Side-chain substitutions in a minibinder against a ribbon-helix-helix protein

A tryptophan lies just short of the C-terminus of the target, a ribbon-helix-helix domain-containing protein from Bacillota, in a helix that mixes leucine and isoleucine with acidic residues. A 66-residue minibinder directed at this site was altered one substitution at a time, and each variant was compared with the parent sequence, the best design up to that point. All structures and effects on binding were computed rather than measured.

Target sequence: MNEEKKEWSVKISLFYREYQELKDIAYELDISVKKLVNKSIKYALKDYKENKSIKRSDKILFLEDDKLKVYSFKIKEKHYEKLKKISDKVDMNVKELVRCILSQYPSFVQQSEERLLEDIWRI

Starting binder sequence: VRERLIEVYEKIMDFIDKHGSSRLYREARERINELYDKYINNDDEEAIEKAVEAFIEIYEELEELQ

Backbone model:
């Protein structure tokens, strides 16, 4: 088997609108969906380290006419290992953690980068 | 003081070039070049020092977000 495990493929069930929002944010930041997912996980892991919690959207909002589909994402091994340790401590598997993270953290990534751009333009 | 501005500018641009083409880094490069052109020939050394401090702060924020 391969000795260098840089990334893990994780399959996540998302509503189409959730996936579309992820693509829209990635497009606005001009990064790949893969990069946005990994940055979102990085932000969530930082929150967990500092606060022992991961924020999630008040999700209920989903869309009545939307259906779940399975999407595959490649996650850096170092992030996957940290998620796995968290999943062992909470009653959630890695797939559930990632879905929770993707409900909120892509917008936090976008907000952080836009705020830095605003600061740069202020001189 | 002018040498310090050149040094910090080159550091930021090397960092941005390594991290590629995202919107954040493209717009940061554009703004940093604009500010550099504005201050590199400024006669006011205090203004140049403020520009150096601003560039250092920008570099640190970019580094944190990578």
């Amino acid at each position: 088997m391969n000795e260098e495990k840089k990334e893990w493929s994780v399959k996540i069930s998302l509503f189409y609108r959730e996936y579309q929002e992820l693509k829209d944010i990635a497009y606005e930041l001009d990064i790949s969906v893969k990069k946005l997912v990994n940055k979102s996980i990085k932000y969530a892991l930082k929150d967990y380290k500092e606060n022992k919690s991961i924020k999630r959207s008040d999700k209920i909002l989903f869309l009545e006419d939307d259906k779940l589909k399975v999407y595959s994402f490649k996650i850096k091994e170092k992030h996957y290992e940290k998620l796995k340790k968290i999943s062992d401590k909470v009653d959630m598997n890695v797939k559930e953690l990632v879905r929770c993270i993707l409900s909120q953290y892509p917008s936090f990534v976008q907000q952080s980068e836009e705020r830095l751009l605003e600061d740069i333009w202020r001189i | 003081v002018r040498e310090r501005l050149i040094e910090v500018y080159e550091k930021i641009m090397d960092f941005i070039d390594k991290h590629g083409s995202s919107r954040l880094y493209r717009e940061a490069r554009e703004r940093i070049n604009e500010l550099y052109d504005k201050y590199i020939n400024n006669d006011d050394e205090e203004a140049i020092e403020k520009a150096v401090e601003a560039f250092i702060e920008i570099y640190e924020e970019l580094e944190e977000l990578q």

In the starting model, the binder's second and third helices lay against target residues between S112 and I123. Binder R23 and R26 also reached target L29 and D30, respectively, and binder E64 paired with target K46.

The first trial, E34Q in the binder's second helix, was predicted to bind more tightly. The glutamate had only grazed target W121, whereas the glutamine rested against it, and binder R23 gained a salt bridge to target E114. A neutral amide is easier to withdraw from water than a carboxylate, which may have suited it to the indole ring. The substitution was carried forward.

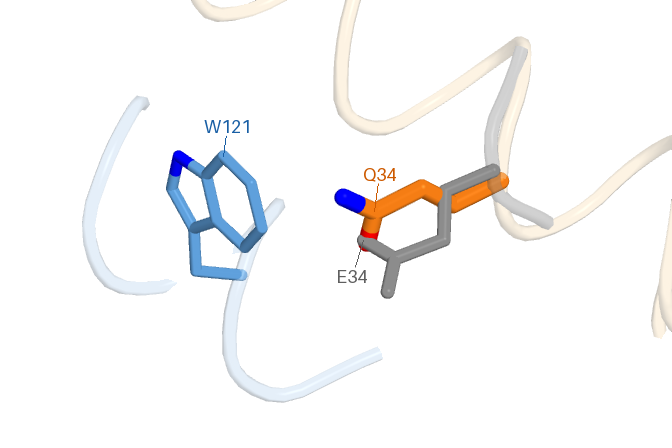
E34Q beside target W121, with the old side chain in gray, the new one in orange and the target in blue. Only one of the repeated predictions is pictured each time, with dashes for its possible hydrogen bonds; only those that persist from model to model count as bonds in the text.

With R31K, also in the second helix, the design was predicted to bind more weakly. Arginine had lain against target I120 and W121 and hydrogen-bonded to their backbone. Lysine extended the packing to target I123 but bonded to that residue's backbone instead. Binder E27 gained a hydrogen bond to target W121, while binder R23 lost its salt bridge. The broad guanidinium group probably spanned the end of the target helix better, and arginine was retained.

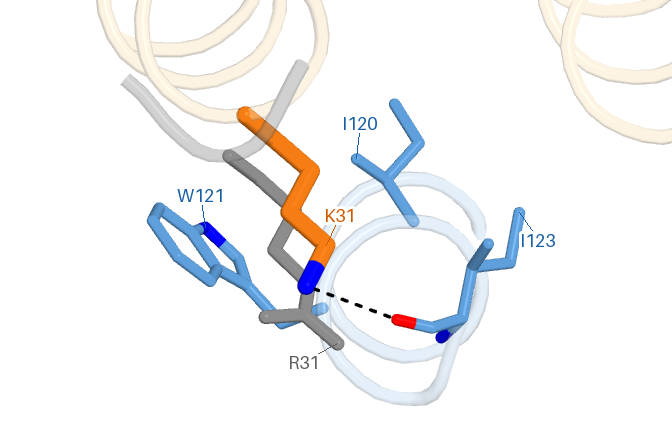
R31K with target I120, W121 and I123.

The third trial introduced A28S in the same helix, and this variant was predicted to bind more tightly. Serine, like alanine, made only marginal contact with target L117 and I120, but binder R23 now leaned on L117. The benefit may therefore have come from a small adjustment in how the helix sat. A28S joined E34Q in the parent sequence.

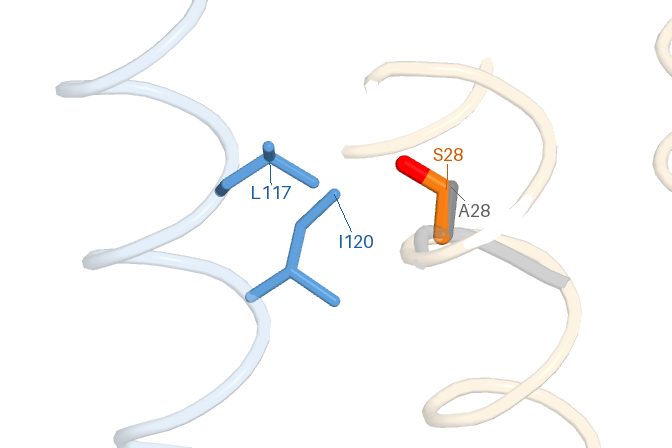
A28S near target L117 and I120.

V52A, in the third helix, was predicted to bind far more weakly and was discarded. Neither side chain had a stable contact with the target, yet binder R23 lost its hold on both target E114 and L117. The larger valine may have supported the binder's own fold, and through it the placement of the interface.

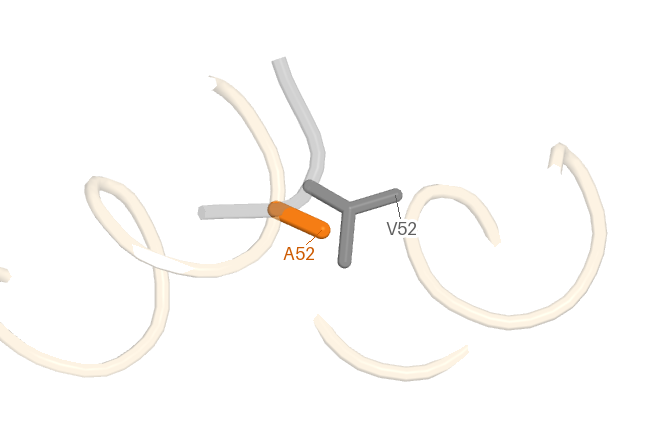
V52A, with no target residue close enough to be drawn.

Shortening the binder's terminal side chain by Q66N left predicted binding essentially unchanged. Both residues made a backbone hydrogen bond to target K42, an interaction that should depend little on side-chain length. The parent sequence kept its glutamine.

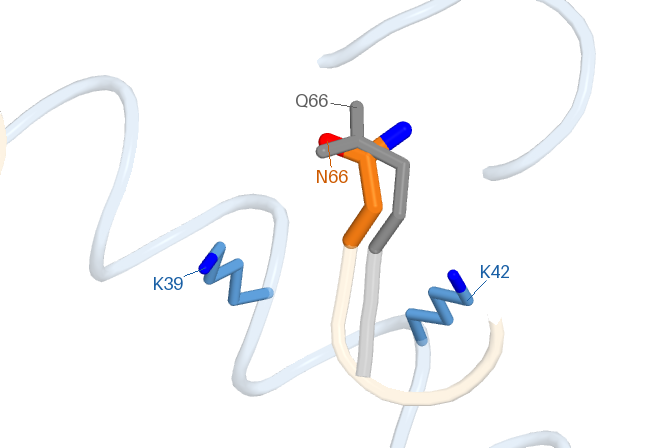
Q66N with target K39 and K42.

In the sixth trial, L65F at the end of the third helix gave a design predicted to bind far more weakly. Leucine had fitted against target S112, E113 and L116 and made a backbone hydrogen bond to target K39. The variant could not be placed reliably on the target, so its contacts offered no explanation, although a rigid ring may have been too bulky here. Leucine was kept.

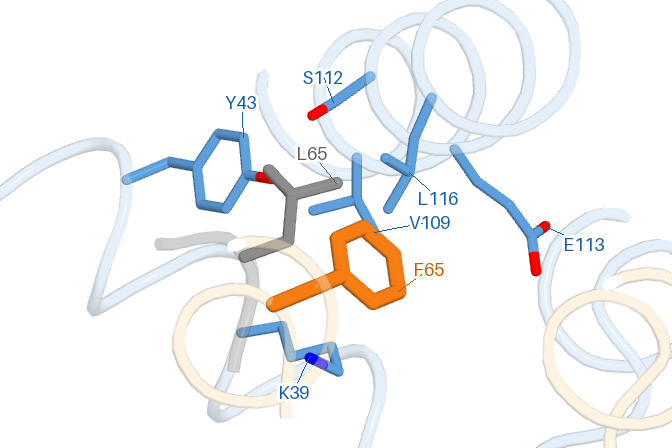
L65F among target K39, Y43, V109, S112, E113 and L116.

The S22N variant, altered in the loop before the second helix, was predicted to bind much more weakly. Serine had sat at the fringe of target L29, D30 and I31, whereas asparagine pressed against I31. The added contact brought no net benefit, perhaps because the small serine better suited the turn leading into binder R23. The substitution was dropped.

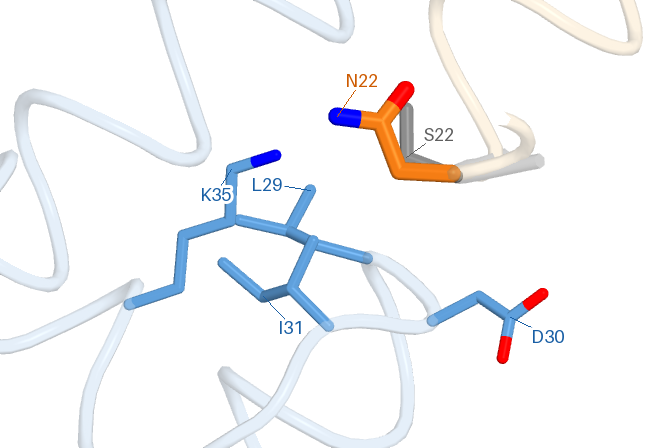
S22N with target L29, D30, I31 and K35.

I58M, in the third helix, was predicted to bind far more weakly, and isoleucine stayed. Both side chains lay against target I120 and I123. Elsewhere, binder E27 gained a hydrogen bond to target W121 and binder R23 lost its salt bridge to target E114, the same exchange seen with R31K. A branched isoleucine may have held the helices in register better than a flexible methionine.

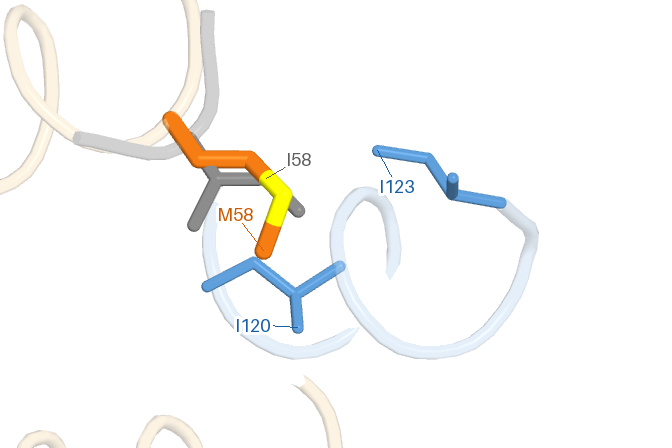
I58M against target I120 and I123.

The ninth trial made the substitution E27A in the second helix, and the result was predicted to bind far more weakly. Glutamate had rested on target L117, while the alanine variant yielded no dependable arrangement of the complex. The methylene groups of a glutamate can cover a hydrophobic neighbor while its charge remains in water, and alanine plausibly lacked that reach. E27 was retained.

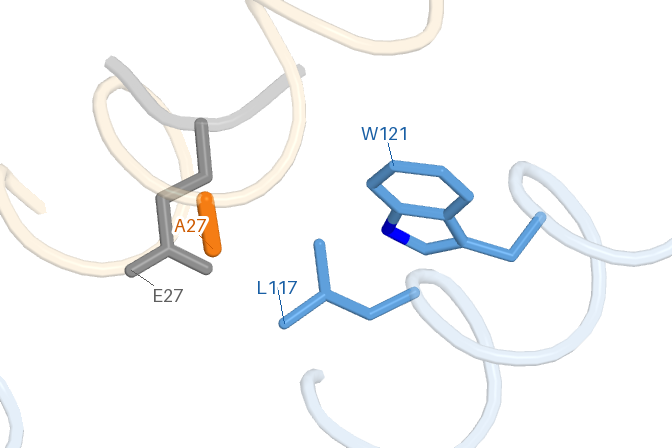
E27A with target L117 and W121.

After Y25M, in the second helix, the binder was predicted to bind more tightly. Neither residue engaged the target consistently, and the only contact change was the loss of the backbone hydrogen bond between binder L65 and target K39. The contacts did not explain the gain. The parent sequence now carried Y25M, A28S and E34Q.

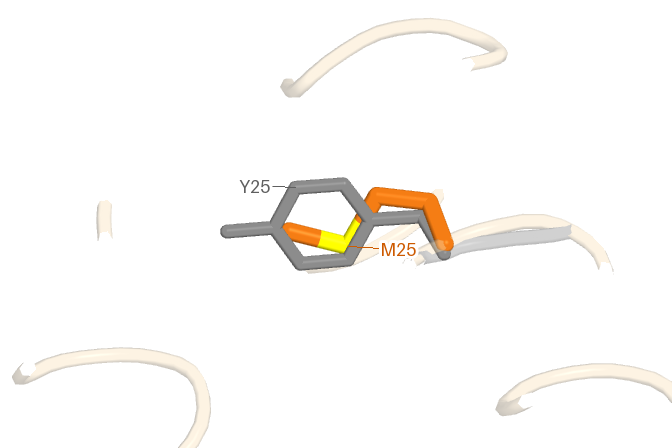
Y25M, with no target residue near enough to be shown.

R26G, at the neighboring position, was predicted to bind about as tightly as the parent sequence. Glycine gave up the salt bridge to target D30, while binder L24 came into contact with target L116. Either the ion pair contributed little, as is common for those exposed to water, or the new packing offset its loss. The substitution was not adopted.

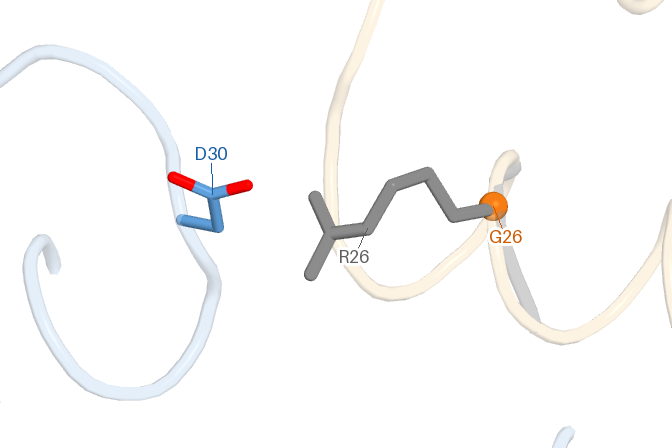
R26G beside target D30.

The twelfth trial reversed a charge in the second helix with E30K, and this design was predicted to bind more weakly. Lysine lay against target W121 just as glutamate had, so the contacts gave no clear cause. One possibility was unfavorable crowding of positive charge near binder R26 and R31. Glutamate remained.

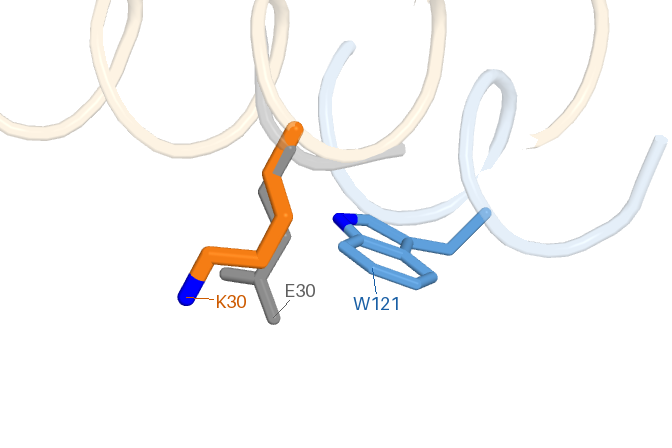
E30K beside target W121.

S22P, in the loop before the second helix, was predicted to bind far more weakly and was rejected. Serine had lightly brushed target L29, D30 and I31, but with proline no trustworthy model of the complex emerged. Proline restricts the backbone and lacks an amide hydrogen. Taken with S22N, the result suggested that the loop depended on serine's small size or its hydroxyl group.

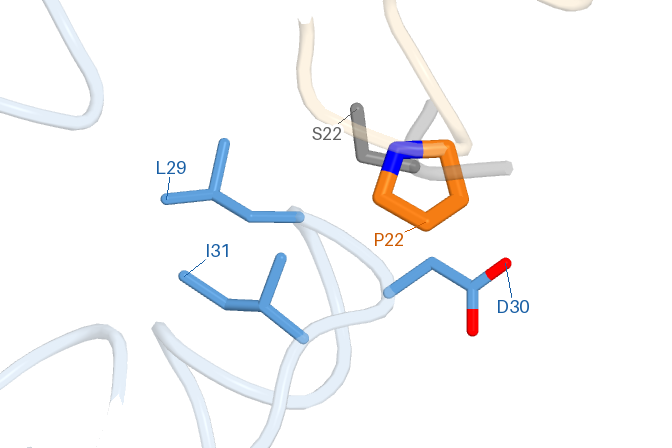
S22P with target L29, D30 and I31.

N42S, in the loop between the second and third helices, made no appreciable difference to predicted binding. Neither asparagine nor serine formed a lasting contact with the target, consistent with a position able to accept either small polar residue. The parent sequence was left as it stood.

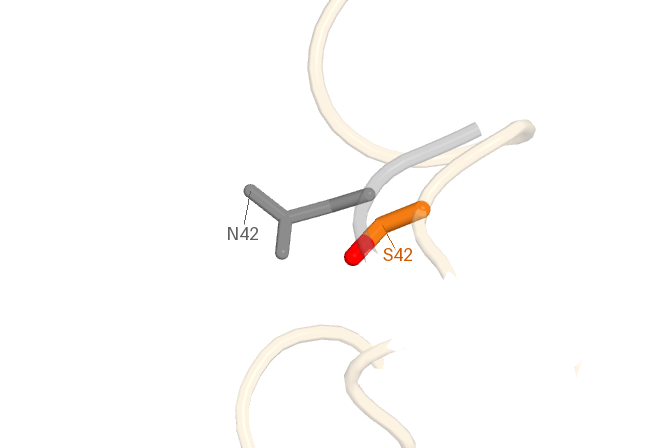
N42S, with no target residue within drawing range.

The fifteenth trial, L35W in the second helix, was predicted to bind much more weakly. Leucine had packed against target I123, the C-terminal residue. Tryptophan preserved that contact and added a hydrogen bond to its backbone, while binder L24 gained contact with target L116. These additions did not account for the loss, which may have reflected the cost of fitting an indole beside the binder's own helices. Leucine stayed.

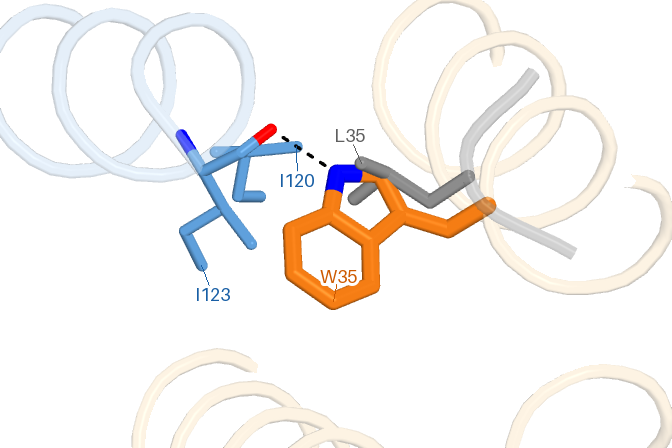
L35W with target I120 and I123.

L65F was then repeated on the parent sequence containing Y25M, and was again predicted to bind far more weakly. This time the ring could be placed. It kept leucine's contacts with target S112, E113 and L116 and reached target K39 and Y43, with a backbone hydrogen bond to K39. Target L116, however, lost binder L62 while gaining binder L24. Both attempts were consistent with a large ring unsettling the end of the third helix, and leucine was retained.

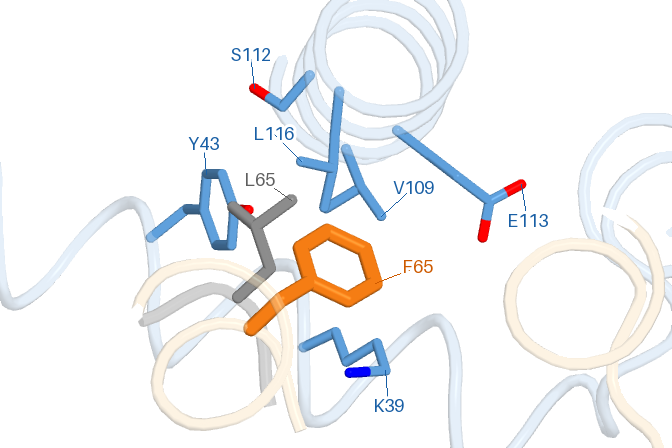
L65F in the Y25M background, among target K39, Y43, V109, S112, E113 and L116.

The best design overall combined Y25M, A28S and E34Q, and was predicted to bind far more tightly than the starting binder, with a confidently modelled interface.

Final binder sequence: VRERLIEVYEKIMDFIDKHGSSRLMRESRERINQLYDKYINNDDEEAIEKAVEAFIEIYEELEELQ

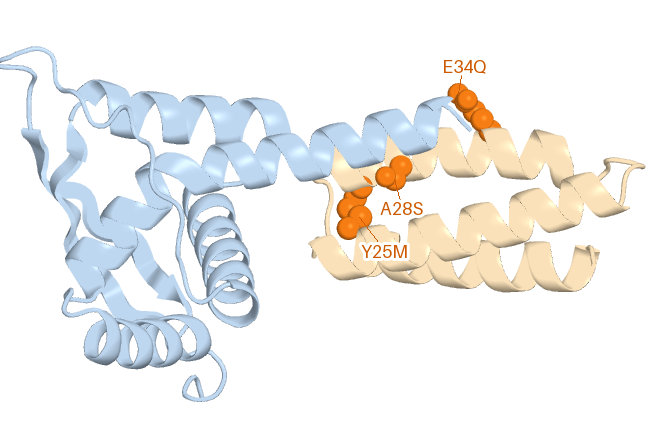
The final complex, with the target in pale blue, the binder in pale orange and the side chains from Y25M, A28S and E34Q as orange spheres.

Taken together, the predictions favored a binder that covered the target's hydrophobic C-terminal stretch with aliphatic side chains of moderate size: binder L24 on target L117, L35 on I123, I58 on I120 and I123, and L62 and L65 on L116. Around target W121 they favored a neutral glutamine at binder position 34, glutamate over lysine at 30, and an arginine at 31 able to hydrogen-bond to the target backbone. Glutamate at binder position 27 appeared to supply needed reach to target L117. Binder R23 linked target L29, E114 and L117, and each loss of its salt bridge accompanied weaker predicted binding, whereas the salt bridge of binder R26 appeared dispensable.

At binder positions with little or no target contact, the predictions preferred serine at 22 and 28, methionine at 25 and valine at 52. They argued against aromatic bulk at 35 and 65, methionine at 58, truncation to alanine at 27 or 52, and asparagine or proline at 22, even where the new residue added contacts with the target.